# Editing a nanobody against the ribonuclease P protein

The target was the protein component of ribonuclease P from a Flavobacteriales bacterium, possibly a single domain of it: MFSFHKQERLNNKKRINKLFRSGKFFSQEPFQIYWLETKQEKNIIELLVSVPKKNIKFAVNRNIIKRMVKEAYRLNKKALQEQVNREKKSFSVAIIYMNNKIPSYLYVEKKIKLILERFTTII

The starting binder was a 117-residue nanobody, numbered sequentially along its chain: QVQLQESGGGLVQAGGSLRLSCKASGIDLRYYENTWYRQAPGKERELVALITTKGDAGTVDSVKGRFTISRDNVQNTVYLEMNNLKPEDTAVYYCNAYNDSLDENYWGQGTQVTVSS

Predicted structure:
């Protein structure tokens, strides 16, 4: 099983607030992505996955989508993490699901791969 | 030591039913998000059903109306009720228990489900 380490989870309230206030953003349908370079010793990406209640009404369905996104990220994050380590940078990232339908895993993974590829070009 | 033990798989004719069980030891499933995944030969693993810590249950669209996930807190067991089975449901089915706050993610060894046409 591939890991999604505890230190890779963006759960610090101050950093989350700063990310949404001051972060850069782009779209990759069905996702909206916020990102911000941060100063941390570990050269790490902290990730928040959000599925807004206004888009997906029931909590179980939001959790299904979050698990798909987290799995796709975990399986495809290697190249990006290696680049971040080499360049000695750290980031806060939020991936927000914007659609109102539960997607297939295949669709999610395709889009997450595109998001991660785009990150390697802009950081 | 945490263990998740799946059972209830087997061979069944199309249109038939099976109930999978996932008995946990070493953890209390009430505090975990519980899921069933499946993996068919040559395909990637996919989530099929999820039950939250609060007991809210759901499935992916491909099995909606046919599969039901439930949890028995007394038996510390998660179930997957599978009805109107189709050959495309043939896969190894895996139980998963996940708690994001504790950074805990446990998997069972899997149980084979084979649906003949």
């Amino acid at each position: 099983m591939f890991s999604f380490h505890k230190q890779e989870r963006l759960n610090n309230k101050k950093r989350i607030n700063k990310l949404f206030r001051s972060g850069k953003f782009f779209s990759q349908e069905p996702f909206q992505i916020y990102w911000l370079e941060t100063k941390q010793e570990k050269n790490i990406i902290e990730l928040l996955v959000s599925v807004p209640k206004k888009n997906i009404k029931f909590a179980v369905n939001r959790n299904i989508i979050k698990r798909m996104v987290k799995e796709a990220y975990r399986l495809n994050k290697k190249a990006l993490q290696e680049q971040v380590n080499r360049e000695k940078k750290s980031f806060s990232v939020a991936i927000i699901y914007m659609n109102n339908k539960i997607p297939s895993y295949l669709y999610v993974e395709k889009k997450i791969k595109l998001i991660l590829e785009r990150f390697t070009t802009i950081i | 030591q945490v263990q998740l033990q799946e059972s209830g798989g087997g061979l069944v004719q199309a249109g038939g039913s099976l109930r999978l069980s996932c008995k946990a030891s070493g953890i209390d499933l009430r505090y975990y998000e519980n899921t069933w995944y499946r993996q068919a030969p040559g395909k990637e693993r996919e989530l099929v059903a999820l039950i939250t810590t609060k007991g809210d249950a759901g499935t992916v669209d491909s099995v909606k109306g046919r599969f039901t996930i439930s949890r028995d807190n007394v038996q510390n067991t998660v179930y997957l009720e599978m009805n109107n089975l189709k050959p495309e449901d043939t896969a190894v089915y895996y139980c998963n228990a996940y708690n994001d706050s504790l950074d805990e993610n446990y998997w069972g060894q899997g149980t084979q489900v084979t649906v003949s046409s």

The site included a helical stretch of the target from A59 to L75, its N-terminal segment from M1 to R9, and residues around Y105, together offering both basic and hydrophobic side chains. All structures and binding effects here were computed, and none was measured. Each round edited the best design so far, called the reference, and was compared with it.

## CDR1, CDR2 and the target's helical face

Round 1 made the edits G58W/T59L in CDR2. The starting design had no reliable pose, so neither old residue had a known partner. The variant ranked lower and was also not placed with confidence, leaving no contacts to explain the result.

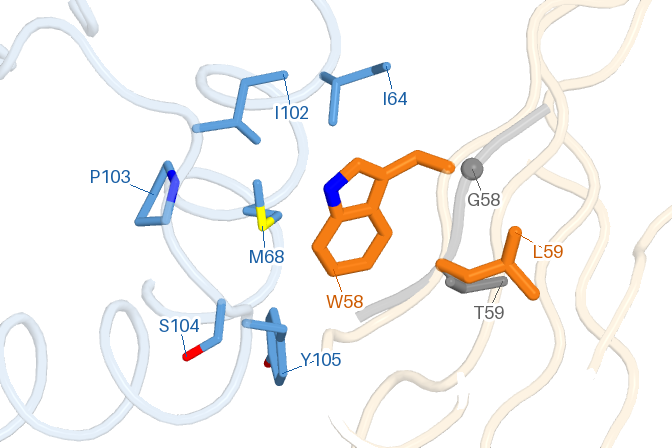
G58W/T59L near target I64, M68 and I102 to Y105, with the old binder laid onto the new pose (old side chains gray, new ones orange, target residues blue). Dashes in these pictures mark polar contacts in a single prediction; a bond that most other predictions lack is treated as absent in the text.

Round 2 tried T35Q in CDR1, again with no dependable contacts for the old residue. Predicted binding was reduced. The pose remained uncertain, so the cause was unclear.

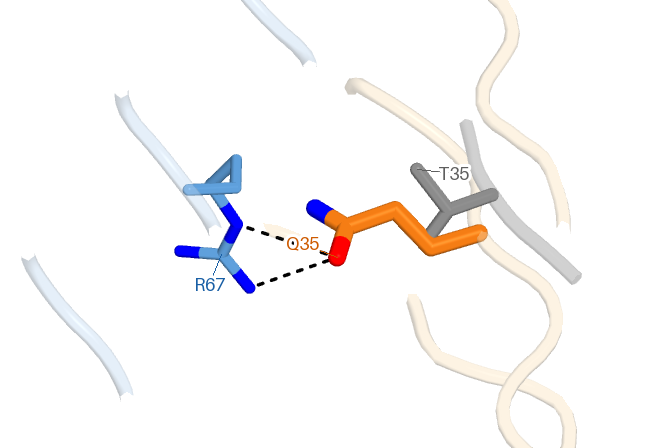
T35Q beside target R67.

In round 3, D56E lengthened an acidic CDR2 side chain whose position on the target was still undefined. This variant ranked higher and became the reference. The complex now had a credible pose, with E56 resting against target V60. Glutamate's extra methylene may have reached the valine while leaving the carboxylate in water.

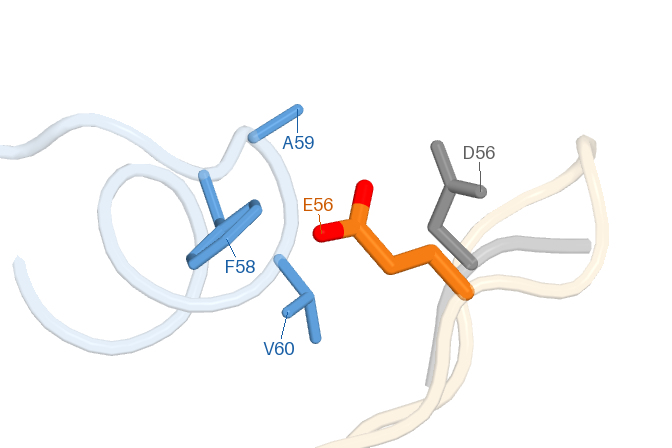
D56E with target F58, A59 and V60.

Round 4 reversed a CDR1 charge with E33K. Binder E33 had hydrogen-bonded to target N63 and formed a salt bridge with target R67. Predicted binding was greatly reduced, and the pose became unreliable. Lysine probably replaced attraction to the arginine with repulsion.

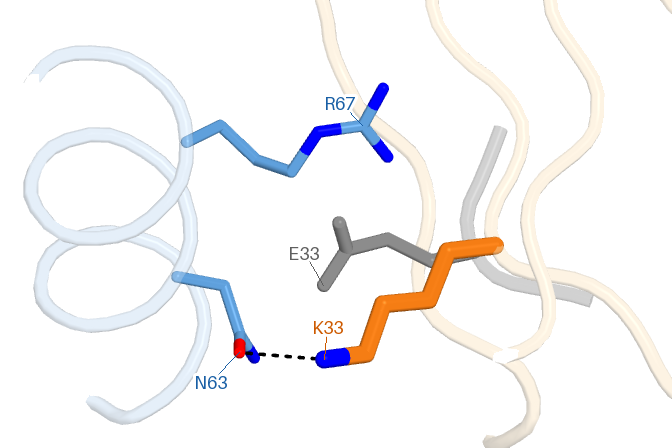
E33K with target N63 and R67.

Round 5 introduced E56I at the CDR2 residue lying against target V60. The variant ranked far lower, with no trustworthy pose. Isoleucine might seem a natural partner for valine, but glutamate had outranked both it and aspartate. The position appeared to favor length and a polar, charged tip together.

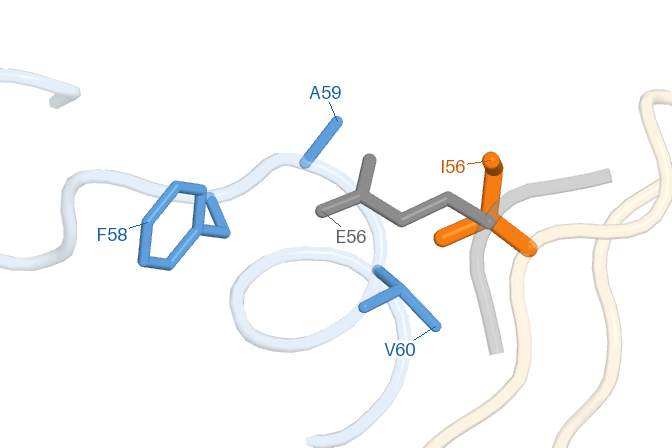
E56I with target F58, A59 and V60.

## CDR3 and the target's N-terminal segment

Round 6 tested N105H in CDR3, where the asparagine only grazed target F2, S3 and R67. The edit was predicted to destabilize the complex, and the binder could no longer be placed reliably. The ring may have been too bulky for this spot.

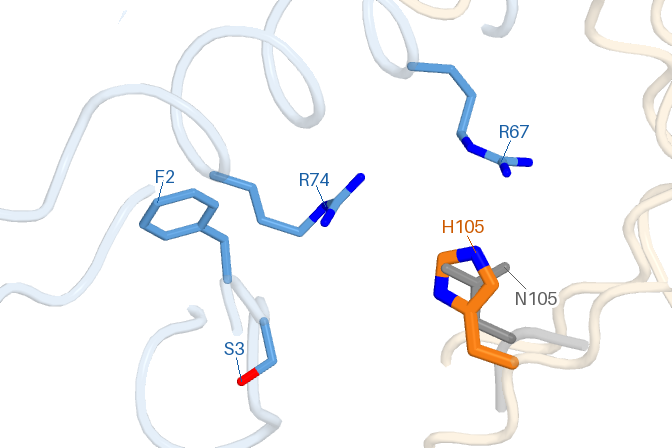
N105H with target F2, S3, R67 and R74.

Round 7 made Y98H, changing a CDR3 tyrosine that lay against target R67. Predicted binding was essentially unchanged, and the reference stayed. H98 kept the contact, suggesting that tyrosine's particular ring was dispensable. Elsewhere, binder R45 gained a salt bridge with target E71 but approached the like-charged target R74, effects that may have canceled.

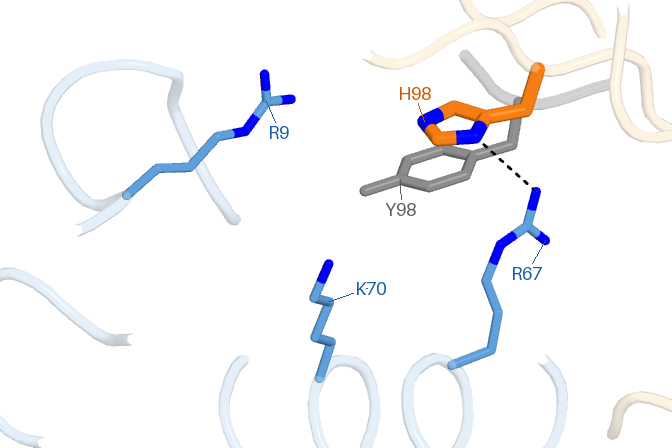
Y98H with target R9, R67 and K70.

In round 8 the edit was D100E. Binder D100 had engaged target R9 through a backbone hydrogen bond and a salt bridge. Predicted binding improved, and the edit was carried forward. E100 kept the backbone bond, lay against R9 and formed a salt bridge with target K70. The longer side chain probably let it span the two basic residues.

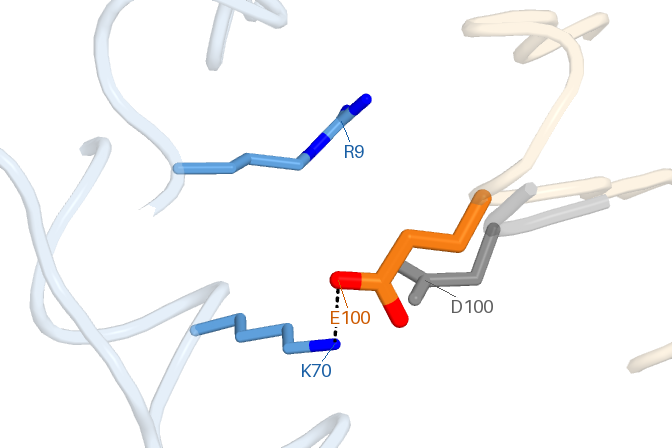
D100E with target R9 and K70.

## The threonines facing the helix

Round 9 combined T35Q/T52W. Binder T35 had brushed target R67, while T52 in CDR2 sat against target V60. The pair ranked far lower and gave no dependable pose. Two larger side chains may have crowded the helix, but the blame could not be divided between them.

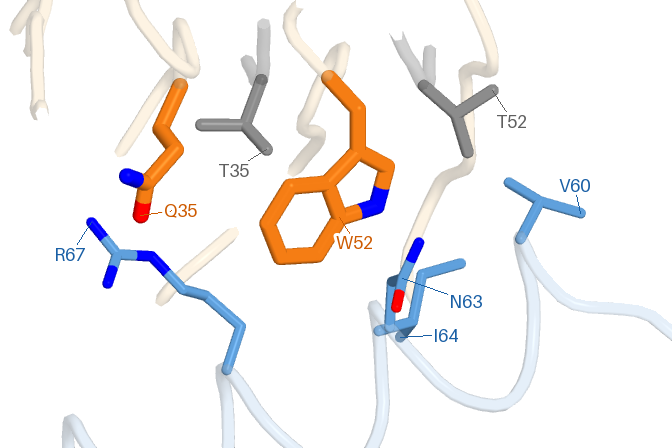
T35Q/T52W with target V60, N63, I64 and R67.

## CDR3 among the basic residues

Round 10 applied D103E. Binder D103 had rested on target K6, hydrogen-bonded to its backbone and formed a salt bridge with target R9. Predicted binding was reduced. E103 kept the packing and the salt bridge but lost the hydrogen bond, which probably required aspartate's shorter reach. The same substitution had helped at positions 56 and 100, so its value depended on local geometry.

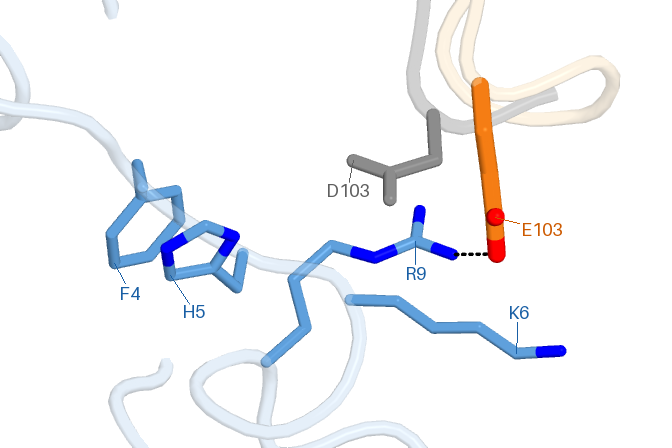
D103E with target F4, H5, K6 and R9.

Round 11 tried N105F, at an asparagine that now made only light contact with target R67. The edit was predicted to destabilize the complex severely, and no reliable pose remained. Together with the histidine result, this suggested that rings fit poorly here, especially a large nonpolar one.

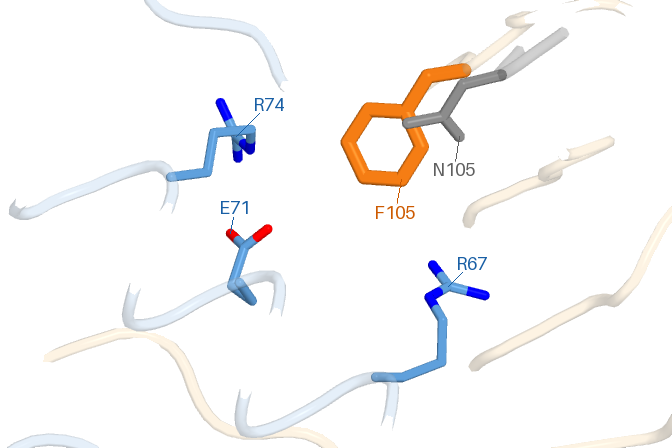
N105F with target R67, E71 and R74.

Round 12 changed the same asparagine, still just skimming target R67, with N105D. The variant ranked higher and took over as the reference. D105 made no consistent contact with the target, so direct interactions did not explain the gain. Aspartate preserves asparagine's size, and its charge may have been attracted to the basic surface from a distance.

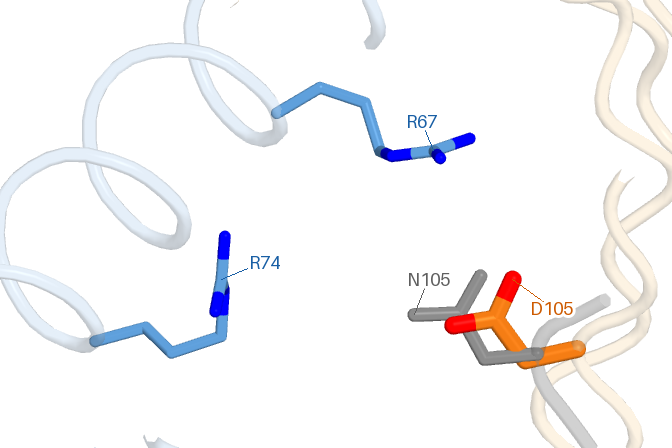
N105D with target R67 and R74.

## Around target R67 and V60

Round 13 tested T35Q on the updated reference, where T35 again lightly touched target R67. Predicted binding was reduced. Q35 hydrogen-bonded to R67 and lay against it, but binder framework residue L47 lost its own contact with that arginine. Glutamine may have intruded on an arrangement that already fitted, a reminder that a new hydrogen bond can cost more than it brings.

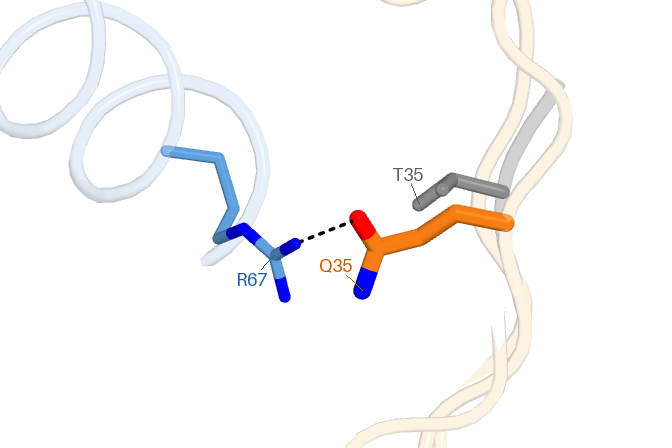
T35Q beside target R67.

Round 14 paired A57G/Y98L. Binder A57 in CDR2 had grazed target V60, and Y98 had lain against target R67. Predicted binding improved, and both edits entered the reference. G57 still brushed V60 and L98 still lay against R67. Binder D105 gained a hydrogen bond to the backbone of target S3, while E100 had no salt bridge to target R9 in this model and D103 lost its packing on target K6. CDR3 may have settled differently, but neither edit could be credited alone.

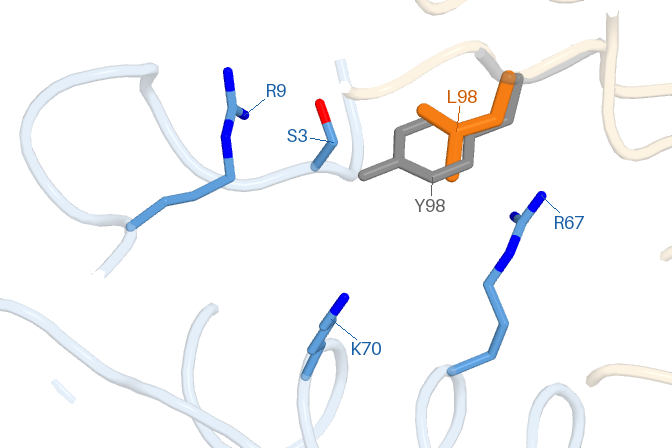
Y98L with target S3, R9, R67 and K70.

Round 15 made G58A/N96R. Binder G58 had been in slight contact with target V60 and I64, and N96 in CDR3 had hydrogen-bonded to target R67. The variant ranked far lower. A58 sat against V60, while R96 hardly reached R67. Binder Y37 lost its hydrogen bond to R67, and E33 and L50 lost their packing on target N63 and V60, respectively. A new salt bridge from binder E100 to R67 and restored packing of D103 on target K6 evidently did not compensate. Placing arginine beside arginine was a plausible cause, though the added methyl at position 58 could also have shifted the interface.

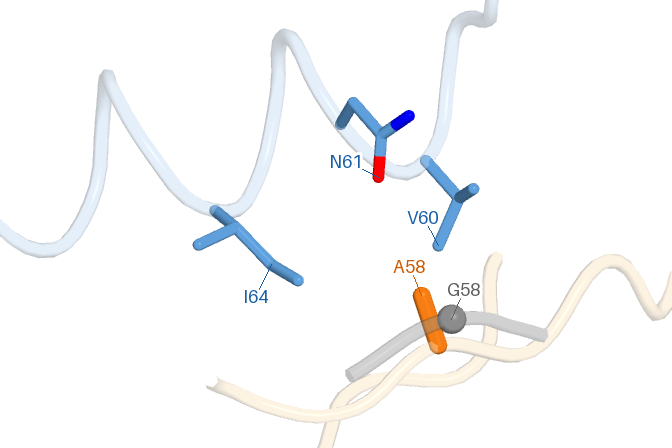
G58A with target V60, N61 and I64.

Round 16 introduced T52D, replacing the threonine that rested on target V60. Predicted binding was sharply reduced. D52 only skimmed target V60 and N63, binder L50 lost contact with V60, and binder E33 lost both its hydrogen bond and its packing with N63. A short, charged side chain probably suited the valine poorly and may also have repelled nearby E33.

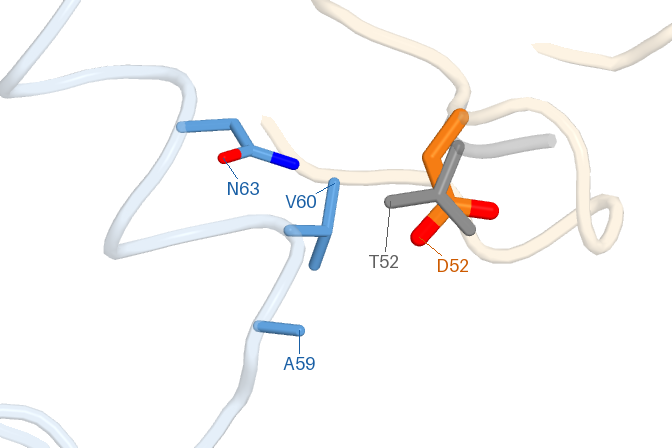
T52D with target A59, V60 and N63.

## What the target wants from a binder

The best design overall came from round 14 and carried D56E/A57G/Y98L/D100E/N105D. It ranked far higher than the start, with moderate confidence in its predicted interface.

Its sequence was: QVQLQESGGGLVQAGGSLRLSCKASGIDLRYYENTWYRQAPGKERELVALITTKGEGGTVDSVKGRFTISRDNVQNTVYLEMNNLKPEDTAVYYCNALNESLDEDYWGQGTQVTVSS

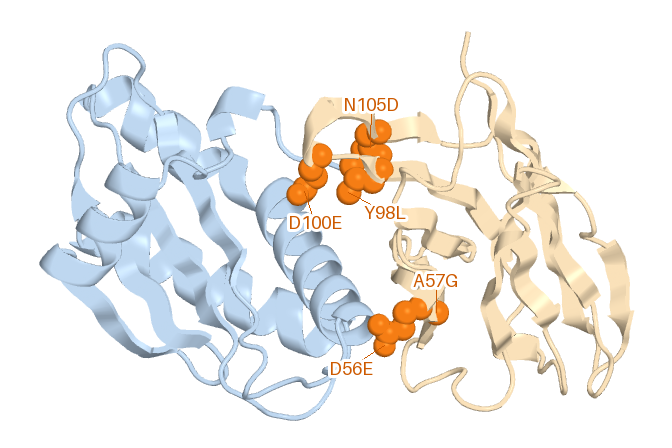
The whole final complex, with the target pale blue, the binder pale orange and side chains that differ from the start as orange spheres.

The predictions favored an interface centered on target R67. Binder E33 supplied a salt bridge and also hydrogen-bonded to target N63. Binder Y37 and N96 hydrogen-bonded to the arginine, while T35, L47 and L98 packed around it. Position 98 appeared to tolerate several side chains, whereas position 35 did better with threonine than glutamine.

Target V60 and I64 offered a nonpolar patch, covered by binder L47 and L50, with T52 and E56 also on V60. Here the predictions favored a compact, uncharged residue at position 52 and glutamate at 56.

CDR3 did best with acids of the appropriate length: E100 for target K70, D103 for target R9, and D105, which in the final model hydrogen-bonded to target F2 and S3. Binder framework residues R45 and W107 also lay against F2, although these contacts were never tested by an edit.

The predictions argued against positive charge facing target R67, rings at binder position 105, aspartate at 52, isoleucine at 56, and longer side chains at 35 and 103. Even on this basic surface, an acid was favored only where its length and its neighbors suited it.